Designing an antibody Fv against a bacterial YlxR domain-containing protein

Target sequence: MAEVTNKSRPRHVPQRTCVACRRTTVKRDLVRIVRTPEGTVEIDASGKKSGRGAYLCRAQQCWQSALKKERLDYALKTKLTPAEKEALLQYAHSLPAQSEEG

Starting Fv: VH: QVQLVQSGAEVKKPGSSVKVSCKASGGDFRYSDIGWVRQAPGQGLEWVGSVITYDDSTNYARKFQGRVTITADKSSNIAYMELTSLRFEDTAVYYCARGLGPDGLGAVDSDDGDEYVWGQGTTVTVSS VL: QSALTQPPSASGSPGQSVTISCTGTYNDVGRFNDVSWYQQHAGKVPKLMIFEVSKRLSGVPDRFSGSKSGNTASLTVSGLQAEDEADYYCSSLDIFKLTWVFGGGTKLTVL

The two are predicted to dock like this:
């Protein structure tokens, strides 16, 4: 019995938008940064940490822009500490200079 | 906790103006958005507009464009909504609220709704 | 356009379930998880019940649940109680207009 796999009814998959460039895609294609309940800001590699999350492309340009213009501060509703900014910039150096899709 | 406390009731004549205040306490007012919603007697909720306190940018519903000005004073943590050229149909309860601006435009998520806070409402009556 | 459509009324008997729909467009309800649901008892301030489509605010009974499919969000109230009689409003962000939109409201009557 053949099973048709593209099936019955498409479901909307919730999307996320990059804080810096506004590219919209599924959240696994973005990096989540979280303000934890304790008030610290850190990268959430699992995507499961409690708190308020914001999303950035896997592209250095987006991270530099978000940190320079306080876009991440606004999205997380908190002022990032210098140590937090440094940690985020250090992570960003491991990413491509810009997103391949835009 | 964040609280929003609004100014008291106003009775105004047609053609005049009203300015409602919304004082925020708790939280960080610098990185906020303050939205305004009204409800006429027996009617539903209607979004009026908002201000982002960080850069003072505003968005207004088309219906109110040209008659409404929404501002924020970061030194006092007070947002204001001024509505001019009042008409009888502007009689309503006016609410300020957080969470009704362009908050992240789909770029954020949260575990709770602490940032979704409403003021107690300000009744504006337009009457001759 | 971006107006959110709700049925003007809904009803059910105690213990039943009622679902209230909120239909918008891709650019508001469909695209993002910014749908909220408010409960308003007569003469009271609207109370946020559900945010981000399906997340209950603390203190909201779990018989209130939210979901969406396509461009339609839904609020389901199971195990109806007399106190659930109220007006219910959905809201969402319209990304192109940078405005919030509300549904027209649904008056829920508990028979």
């Amino acid at each position: 019995m053949a099973e048709v796999t593209n099936k019955s009814r498409p479901r909307h998959v919730p999307q996320r938008t990059c804080v810096a460039c506004r590219r919209t895609t599924v959240k696994r294609d973005l990096v989540r940064i979280v303000r934890t309940p304790e008030g610290t800001v850190e990268i959430d590699a699992s995507g499961k940490k409690s708190g308020r999350g914001a999303y950035l492309c896997r592209a250095q340009q987006c991270w530099q822009s978000a940190l320079k213009k306080e876009r991440l501060d606004y999205a997380l509703k908190t002022k990032l500490t210098p140590a937090e900014k440094e940690a985020l910039l250090q992570y960003a150096h491991s990413l491509p200079a810009q997103s391949e899709e835009g | 906790q964040v609280q929003l406390v609004q100014s008291g009731a106003e009775v105004k004549k047609p053609g005049s103006s009203v300015k409602v205040s919304c004082k925020a306490s708790g939280g960080d007012f610098r990185y906020s958005d303050i939205g305004w919603v009204r409800q006429a007697p027996g009617q539903g909720l209607e979004w009026v507009g908002s201000v982002i306190t960080y850069d003072d940018s505003t968005n207004y519903a088309r219906k109110f464009q040209g008659r409404v000005t929404i501002t924020a004073d970061k030194s006092s943590n007070i947002a204001y909504m001024e509505l001019t050229s009042l008409r009888f149909e502007d009689t309503a309860v006016y609410y300020c609220a957080r969470g009704l601006g362009p908050d992240g435009l789909g770029a954020v998520d949260s575990d709770d709704g602490d940032e979704y806070v409403w003021g107690q409402g300000t009744t504006v009556t337009v009457s001759s | 356009q971006s107006a959110l459509t709700q049925p003007p009324s809904a009803s059910g008997s105690p213990g039943q379930s009622v679902t209230i729909s909120c239909t918008g467009t891709y650019n508001d309800v469909g695209r993002f998880n910014d749908v909220s649901w408010y409960q308003q008892h007569a003469g009271k301030v609207p109370k946020l019940m559900i945010f981000e489509v399906s997340k209950r605010l603390s203190g909201v009974p779990d018989r209130f649940s939210g979901s969406k499919s396509g461009n339609t969000a839904s609020l389901t109230v199971s195990g109806l109680q007399a106190e659930d009689e109220a007006d219910y409003y959905c809201s969402s962000l319209d990304i192109f207009k940078l405005t919030w939109v509300f549904g027209g409201g649904t008056k829920l009557t508990v028979l």

The site on this YlxR domain-containing protein combines strands, around Gln15 to Thr24 and Arg52 to Tyr55, with a helix carrying Arg71, Tyr74 and Ala75. Glu70 and Lys77 lie in loops on either side of the helix. In the starting design, CDR-H3 makes backbone hydrogen bonds along the strands, CDR-H1 and CDR-H2 meet the helical region, and CDR-L1 touches Pro14 and Thr24.

H: and L: mark the binder's heavy and light chains, and unprefixed residues belong to the target. Numbering is sequential along each chain and follows no antibody scheme. Each mutant is built on and compared with the baseline, meaning the best design so far. All structures and binding outcomes here come from computation, not measurement.

1. The swaps are H:Ile52→Tyr and H:Tyr54→Ile, both in CDR-H2. H:Ile52 rests against Tyr74, while H:Tyr54 lies on Glu70 and hydrogen-bonds to it and to the Lys69 backbone. The mutant is a poorer predicted binder. It has no reliable bound model, so crowding of Tyr74 by the larger H:Tyr52 is only a possible explanation.

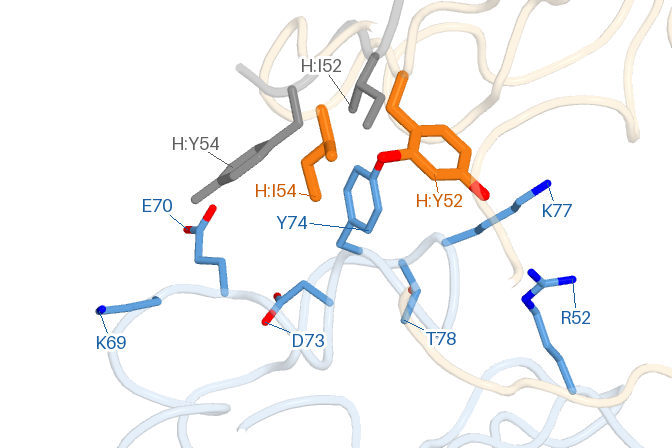
H:Ile52→Tyr and H:Tyr54→Ile near Lys69, Glu70 and Tyr74, with old side chains gray, new ones orange and target residues blue. These views use one predicted model apiece and draw its polar contacts as dashes; the text goes by what most predictions agree on, which may be fewer bonds.

2. This mutant combines H:Ser110→Leu in CDR-H3 with L:Asn33→His in CDR-L1. The serine grazes Gly51 and Arg52, and the asparagine sits against Pro14. The predicted effect is negative. The new contacts are uncertain, but leucine may be too bulky where the loop runs close to the target backbone.

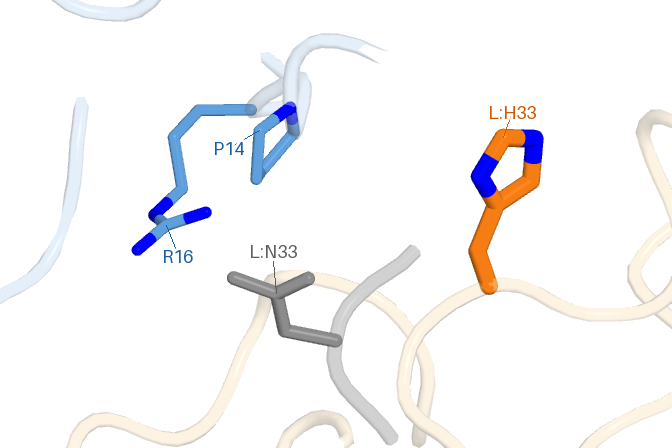
L:Asn33→His near Pro14 and Arg16, overlaid on the baseline pose.

3. Here H:Asp109→Tyr comes with L:Phe32→His. H:Asp109 forms salt bridges with Arg16 and Arg32 and hydrogen-bonds to Tyr55 and the Gly53 backbone, whereas L:Phe32 only brushes Gln15, Thr17 and Thr24. The pair is expected to reduce affinity, and no dependable complex emerges. The aspartate swap is the likelier cause, since a large neutral ring cannot replace a compact carboxylate among arginines.

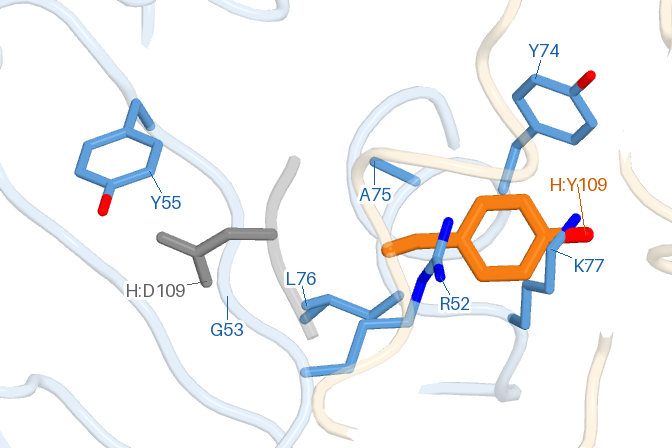
H:Asp109→Tyr near Arg52, Gly53 and Tyr55, overlaid on the baseline pose.

4. H:Tyr54→Arg is paired with H:Asp111→Leu. The tyrosine contacts Lys69 and Glu70, and the aspartate lies over Ser50 and Gly51, hydrogen-bonding to the Gly51 backbone. The combination is computed to be unfavorable, with no clear binding mode. Arginine could in principle pair with Glu70, but these swaps make the binder more positive against an already basic site, and leucine offers no side-chain hydrogen bonding.

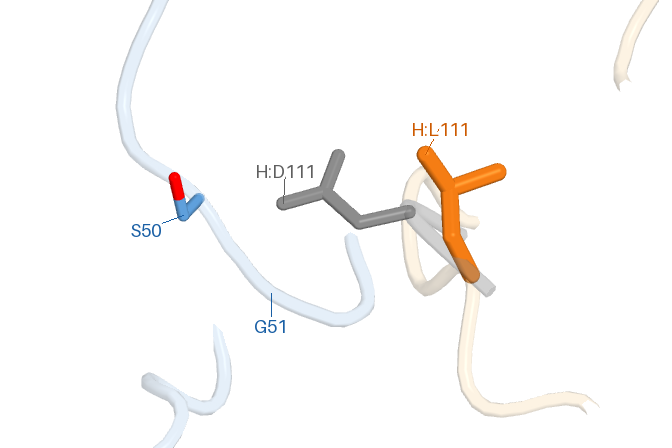
H:Asp111→Leu beside Ser50 and Gly51, placed on the baseline pose.

5. The swaps are H:Asp103→Met and L:Gly30→Thr. H:Asp103, in CDR-H3, pairs with Arg52 and Lys77, while L:Gly30 has no consistent target contact. This is predicted to be damaging. Neither new residue can be placed with confidence. Losing the salt bridges may matter, as may the restraint that threonine puts on the CDR-L1 backbone.

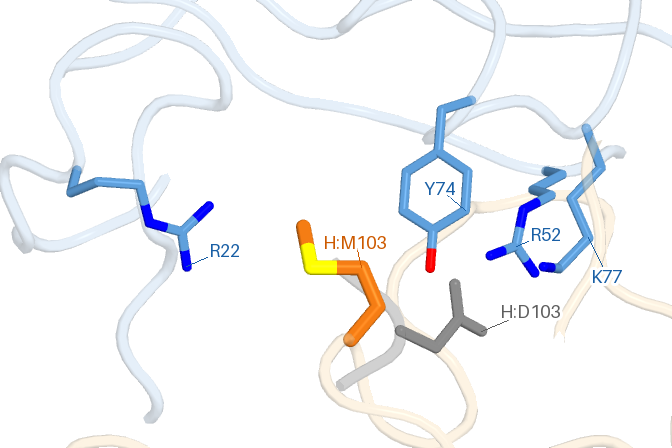
H:Asp103→Met among Arg22, Arg52, Tyr74 and Lys77, placed on the baseline pose.

6. This mutant carries H:Ser32→Phe in CDR-H1 and L:Phe32→Tyr in CDR-L1. Both old residues touch the target lightly, the serine at Tyr74 and Lys77 and the phenylalanine at Gln15, Thr17 and Thr24. The result is a poorer predicted binder. There is no trustworthy structure to explain it, though the space around H:Ser32 may not hold a ring.

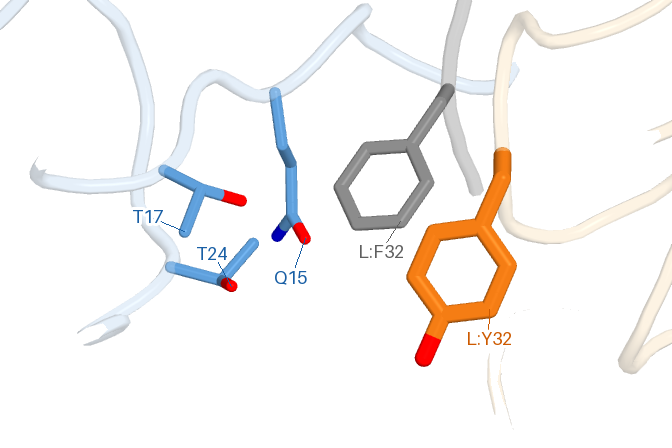
L:Phe32→Tyr near Gln15, Thr17 and Thr24, overlaid on the baseline pose.

7. H:Gly106→Thr comes with L:Asn33→Tyr. The glycine hydrogen-bonds to Thr17, backbone to backbone, and the asparagine contacts Pro14. The swaps are expected to reduce affinity, and the bound arrangement is unresolved. A branched side chain could disturb the backbone pairing, but L:Asn33 is also replaced in mutant 2, so its loss could contribute to both results.

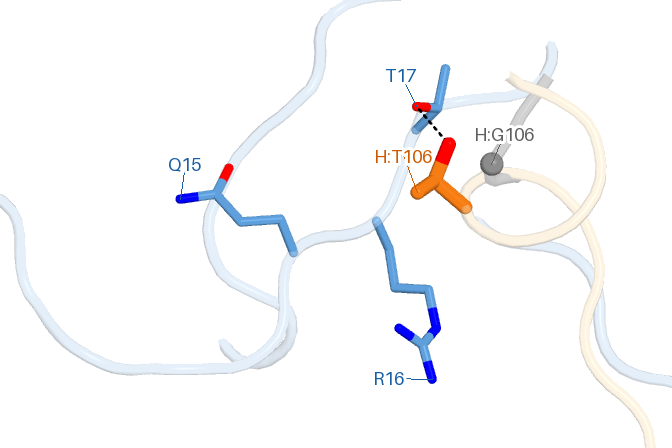
H:Gly106→Thr beside Gln15, Arg16 and Thr17.

8. The swaps are H:Asp55→Phe in CDR-H2 and H:Gly104→Leu in CDR-H3. Neither old residue has a consistent target contact. The mutant is a far better predicted binder and becomes the baseline, with both swaps carried forward. H:Phe55 now lies against Arg71 and Tyr74, and H:Leu104 against Tyr74 and Ala75. H:Asp103 gains a salt bridge to Arg71 and a backbone hydrogen bond to Arg22, although H:Arg30 loses its bridge to Glu70 and H:Tyr31 its packing with Asp73 and Lys79. The likely benefit is burial of the helix face around Tyr74 by nonpolar side chains, but the contributions of the two swaps cannot be separated.

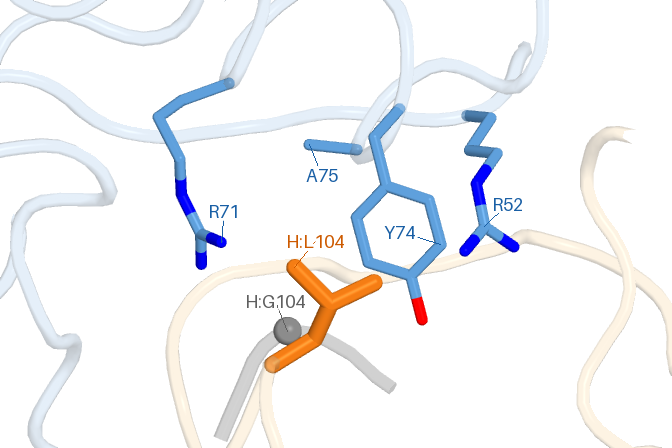
H:Gly104→Leu with Arg52, Arg71, Tyr74 and Ala75.

9. Here H:Tyr31→Phe is combined with H:Asp103→Pro. In the new baseline, H:Tyr31 rests on Lys77 and Thr78, and H:Asp103 engages Arg22 and Arg71. The predicted effect is negative. H:Phe31 keeps that packing and adds Tyr74, while H:Pro103 merely leans on Arg22. Elsewhere, H:Tyr54 reaches Lys79 and H:Val108 reaches Arg52, but L:Phe32 leaves Thr24. The added contacts may not repay the loss of the polar interactions of H:Asp103.

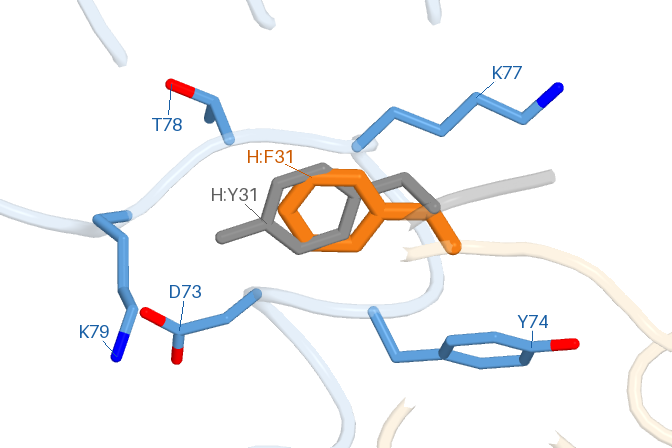
H:Tyr31→Phe near Tyr74, Lys77, Thr78 and Lys79.

10. This mutant has H:Tyr31→Thr and H:Tyr54→Asp. The first tyrosine covers Lys77 and Thr78, and the second packs against Glu70 and Tyr74 while hydrogen-bonding to Glu70. The pair is computed to be strongly unfavorable and yields no convincing complex. Removing both rings probably strips packing from the helical region, and the new aspartate may repel Glu70.

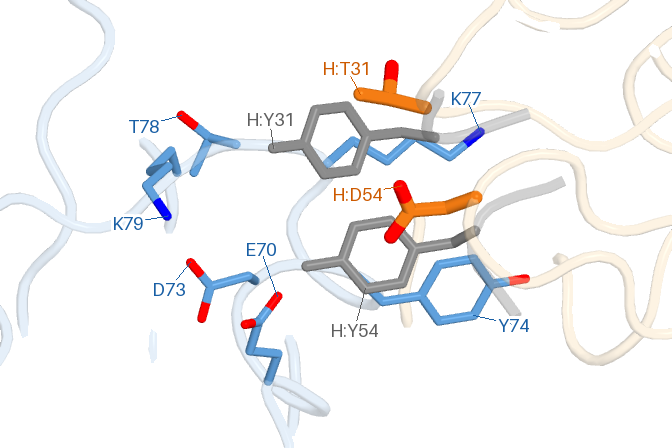
H:Tyr31→Thr and H:Tyr54→Asp near Glu70, Tyr74 and Lys77, placed on the baseline pose.

11. The swaps are H:Asp103→Gly and H:Leu104→Gly. The aspartate interacts with Arg22 and Arg71, and the leucine with Tyr74 and Ala75. This is predicted to be very damaging. H:Gly103 only skims the target, H:Gly104 makes no lasting contact, and the binder shifts, taking H:Tyr54 off Glu70 and H:Tyr31 from Lys77 to Arg35. These side chains seem to help set the binder's orientation, and adjacent glycines may also loosen the loop. Retaining H:Phe55 does not make up for the change.

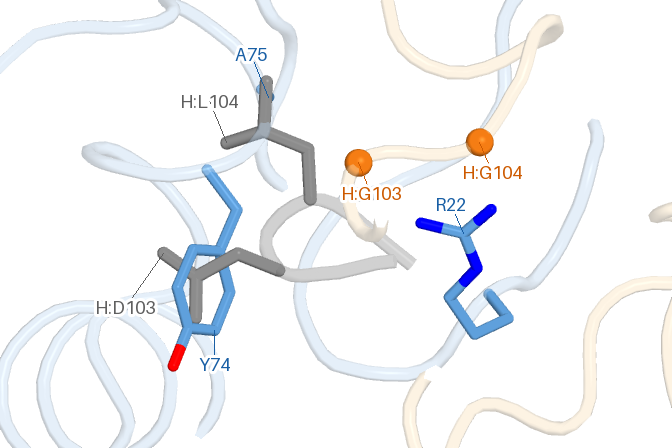
H:Asp103→Gly and H:Leu104→Gly near Arg22, Tyr74 and Ala75, with the old binder laid onto the new pose.

12. H:Tyr31→Glu is paired with H:Leu105→Trp. The tyrosine lies on Lys77 and Thr78, while the leucine makes glancing contact with Thr17 and Arg22. The mutant is a much poorer predicted binder, without a well-defined pose. Any attraction between glutamate and Lys77 may be a poor substitute for ring packing, and tryptophan may not fit beside the strands.

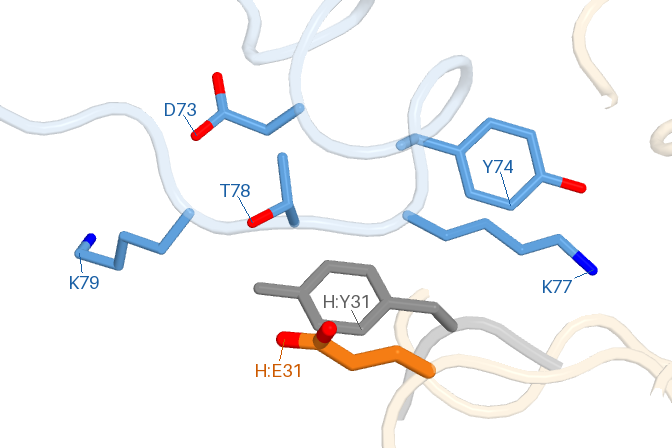
H:Tyr31→Glu near Asp73, Lys77 and Thr78, overlaid on the baseline pose.

13. Both swaps, H:Val108→Gly and H:Ser110→Tyr, fall in CDR-H3. The valine nestles against Ala54 and Ala75, and the serine just reaches Gly51 and Arg52. They are expected to reduce affinity sharply. The new contacts cannot be assigned, but glycine would leave a gap between strand and helix. As in mutant 2, a bulky replacement for H:Ser110 is also suspect.

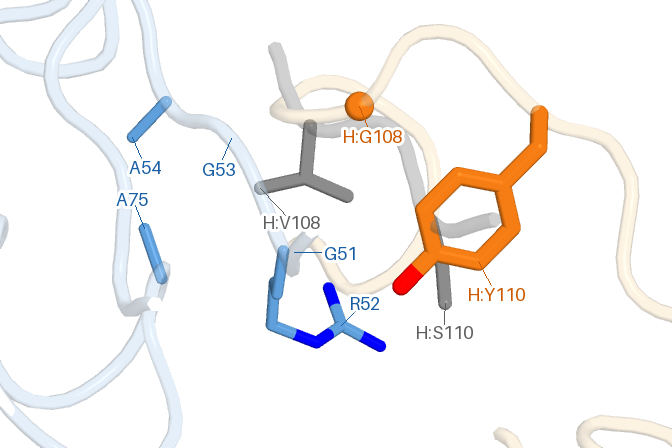
H:Val108→Gly and H:Ser110→Tyr with Gly51, Arg52, Ala54 and Ala75.

14. The swaps are H:Thr53→Val and H:Tyr54→Ile in CDR-H2. The threonine has no regular target contact, and the tyrosine lies against Glu70 and Tyr74 with a hydrogen bond to Glu70. The pair is predicted to be highly advantageous, and this mutant becomes the baseline. H:Val53 stays off the target, while H:Ile54 keeps the packing without the hydrogen bond. Glu70 now pairs with H:Arg30 and gains packing and a hydrogen bond from H:Tyr31. Lys77 loses its bridge to H:Glu115, but also its close approach to the like-charged H:Arg98. The smaller isoleucine may give CDR-H1 access to Glu70, though valine could help by shaping the loop. Mutant 1 also contains H:Ile54, which suggests that its trouble lies in H:Tyr52 or in the different surrounding sequence.

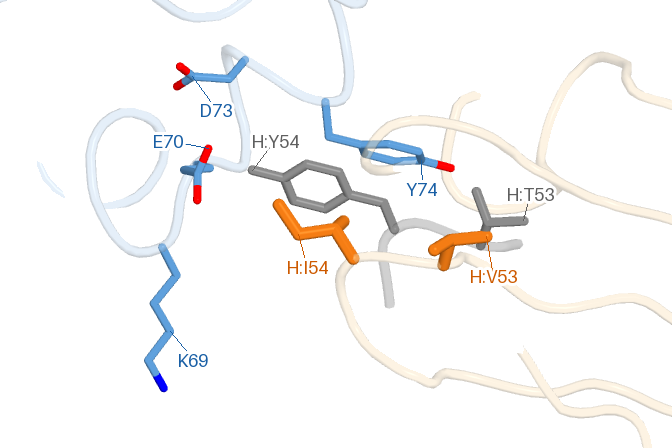
H:Thr53→Val and H:Tyr54→Ile near Lys69, Glu70, Asp73 and Tyr74.

15. This mutant combines H:Ile52→Tyr with H:Asp109→Ala. The isoleucine touches Tyr74, and the aspartate bridges to Arg32 and hydrogen-bonds with Gly53 and Tyr55. The predicted effect is strongly negative, and no reliable pose is found. Alanine cannot make the carboxylate's interactions, and tyrosine may crowd the helix. Either explanation agrees with an earlier result, from mutant 3 or mutant 1 respectively.

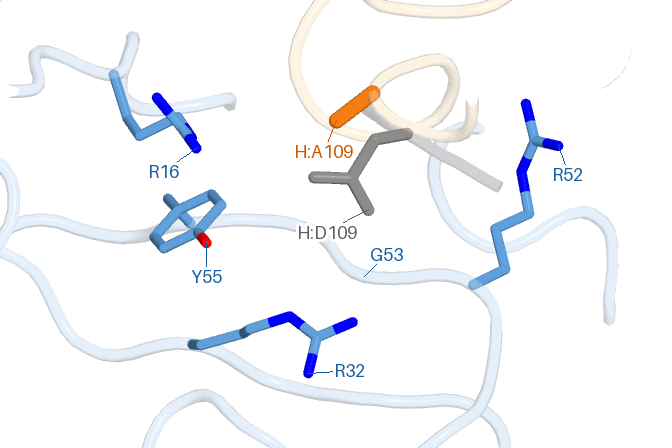
H:Asp109→Ala among Arg16, Arg32, Gly53 and Tyr55.

16. H:Ile54→Leu comes with H:Leu104→Trp. H:Ile54 contacts Glu70 and Tyr74, and H:Leu104 contacts Tyr74 and Ala75. The combination is computed to be very unfavorable. H:Leu54 retains only Glu70, and H:Trp104 lies on Arg22 and Tyr74, away from Ala75. Arg71 loses H:Phe55 and H:Asp103, and that aspartate pairs with Arg52 instead while giving up its hydrogen bond to Arg22. Both new residues are hydrophobic, so this surface appears to depend on side-chain shape and size as well.

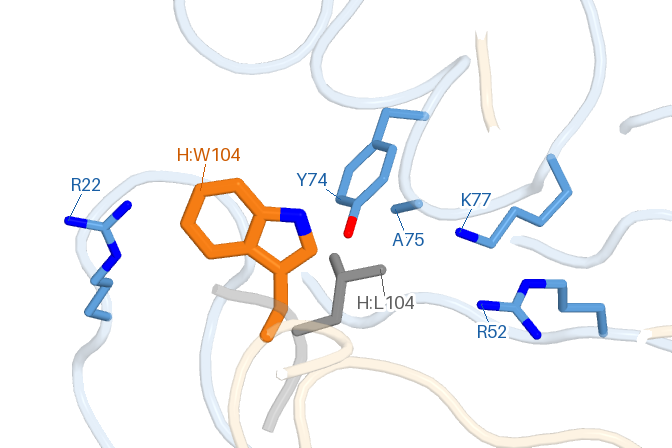
H:Leu104→Trp near Arg22, Arg52, Tyr74 and Ala75.

17. The swaps are H:Gly106→His and H:Glu115→Asp in CDR-H3. The glycine pairs with the Thr17 backbone, and the glutamate has only faint contact with Arg52 and Lys77. This is a much poorer predicted binder. H:His106 keeps the backbone bond and H:Asp115 gains a salt bridge to Arg52, so the local contacts do not explain the result. The cost may be indirect, since H:Asp33 loses its hydrogen bond and packing with Tyr74, and H:Tyr31 its packing with Glu70.

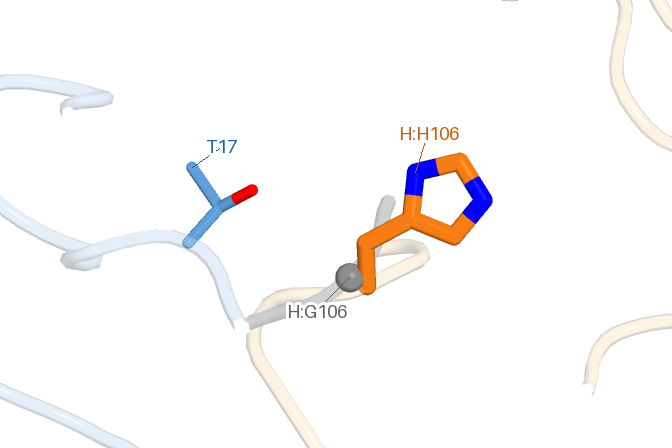
H:Gly106→His beside Thr17.

The best design overall is mutant 14, which carries H:Thr53→Val, H:Tyr54→Ile, H:Asp55→Phe and H:Gly104→Leu. It is a far better predicted binder than the starting Fv, and its interface is modelled with confidence.

Final Fv: VH: QVQLVQSGAEVKKPGSSVKVSCKASGGDFRYSDIGWVRQAPGQGLEWVGSVIVIFDSTNYARKFQGRVTITADKSSNIAYMELTSLRFEDTAVYYCARGLGPDLLGAVDSDDGDEYVWGQGTTVTVSS VL: QSALTQPPSASGSPGQSVTISCTGTYNDVGRFNDVSWYQQHAGKVPKLMIFEVSKRLSGVPDRFSGSKSGNTASLTVSGLQAEDEADYYCSSLDIFKLTWVFGGGTKLTVL

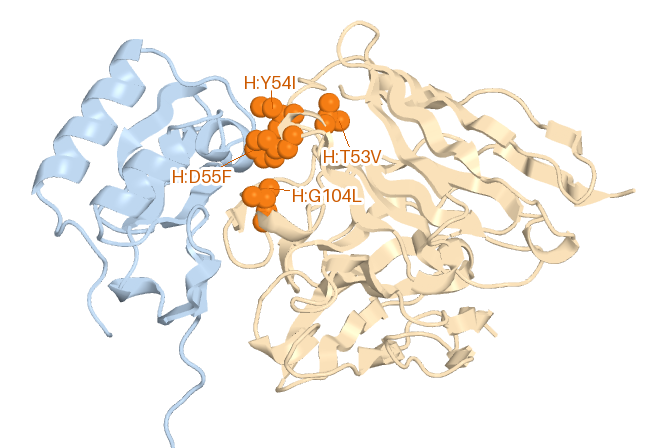
The whole final complex, with the target pale blue, the binder pale orange and side chains that differ from the start as orange spheres.

At the helix, the predictions favor a closely fitted nonpolar surround for Tyr74, made by H:Ile52, H:Ile54, H:Phe55 and H:Leu104, with H:Val108 spanning Ala54 and Ala75. Polar partners line its edge: H:Arg30 and the aromatic H:Tyr31 for Glu70, H:Asp103 for Arg71, and H:Asp33 for Tyr74 and Lys77.

Along the strands, they favor a CDR-H3 that keeps its backbone hydrogen bonds, from H:Gly106 to Thr17, H:Ala107 to Tyr55, H:Asp109 to Gly53 and H:Asp111 to Gly51. Small residues suit this stretch, along with a carboxylate at H:109 facing Arg32. CDR-L1 adds contacts at Gln15 and Thr24, and no mutant that alters it is predicted to bind better.

The predictions argue against adding bulk at H:52, H:106 or H:110, putting tryptophan at H:104 or H:105, cutting H:Leu104 or H:Val108 to glycine, replacing H:Tyr31, or removing the acids at H:103, H:109 and H:111. Since every mutant changes two residues, each of these preferences is inferred from paired swaps and their modelled contacts.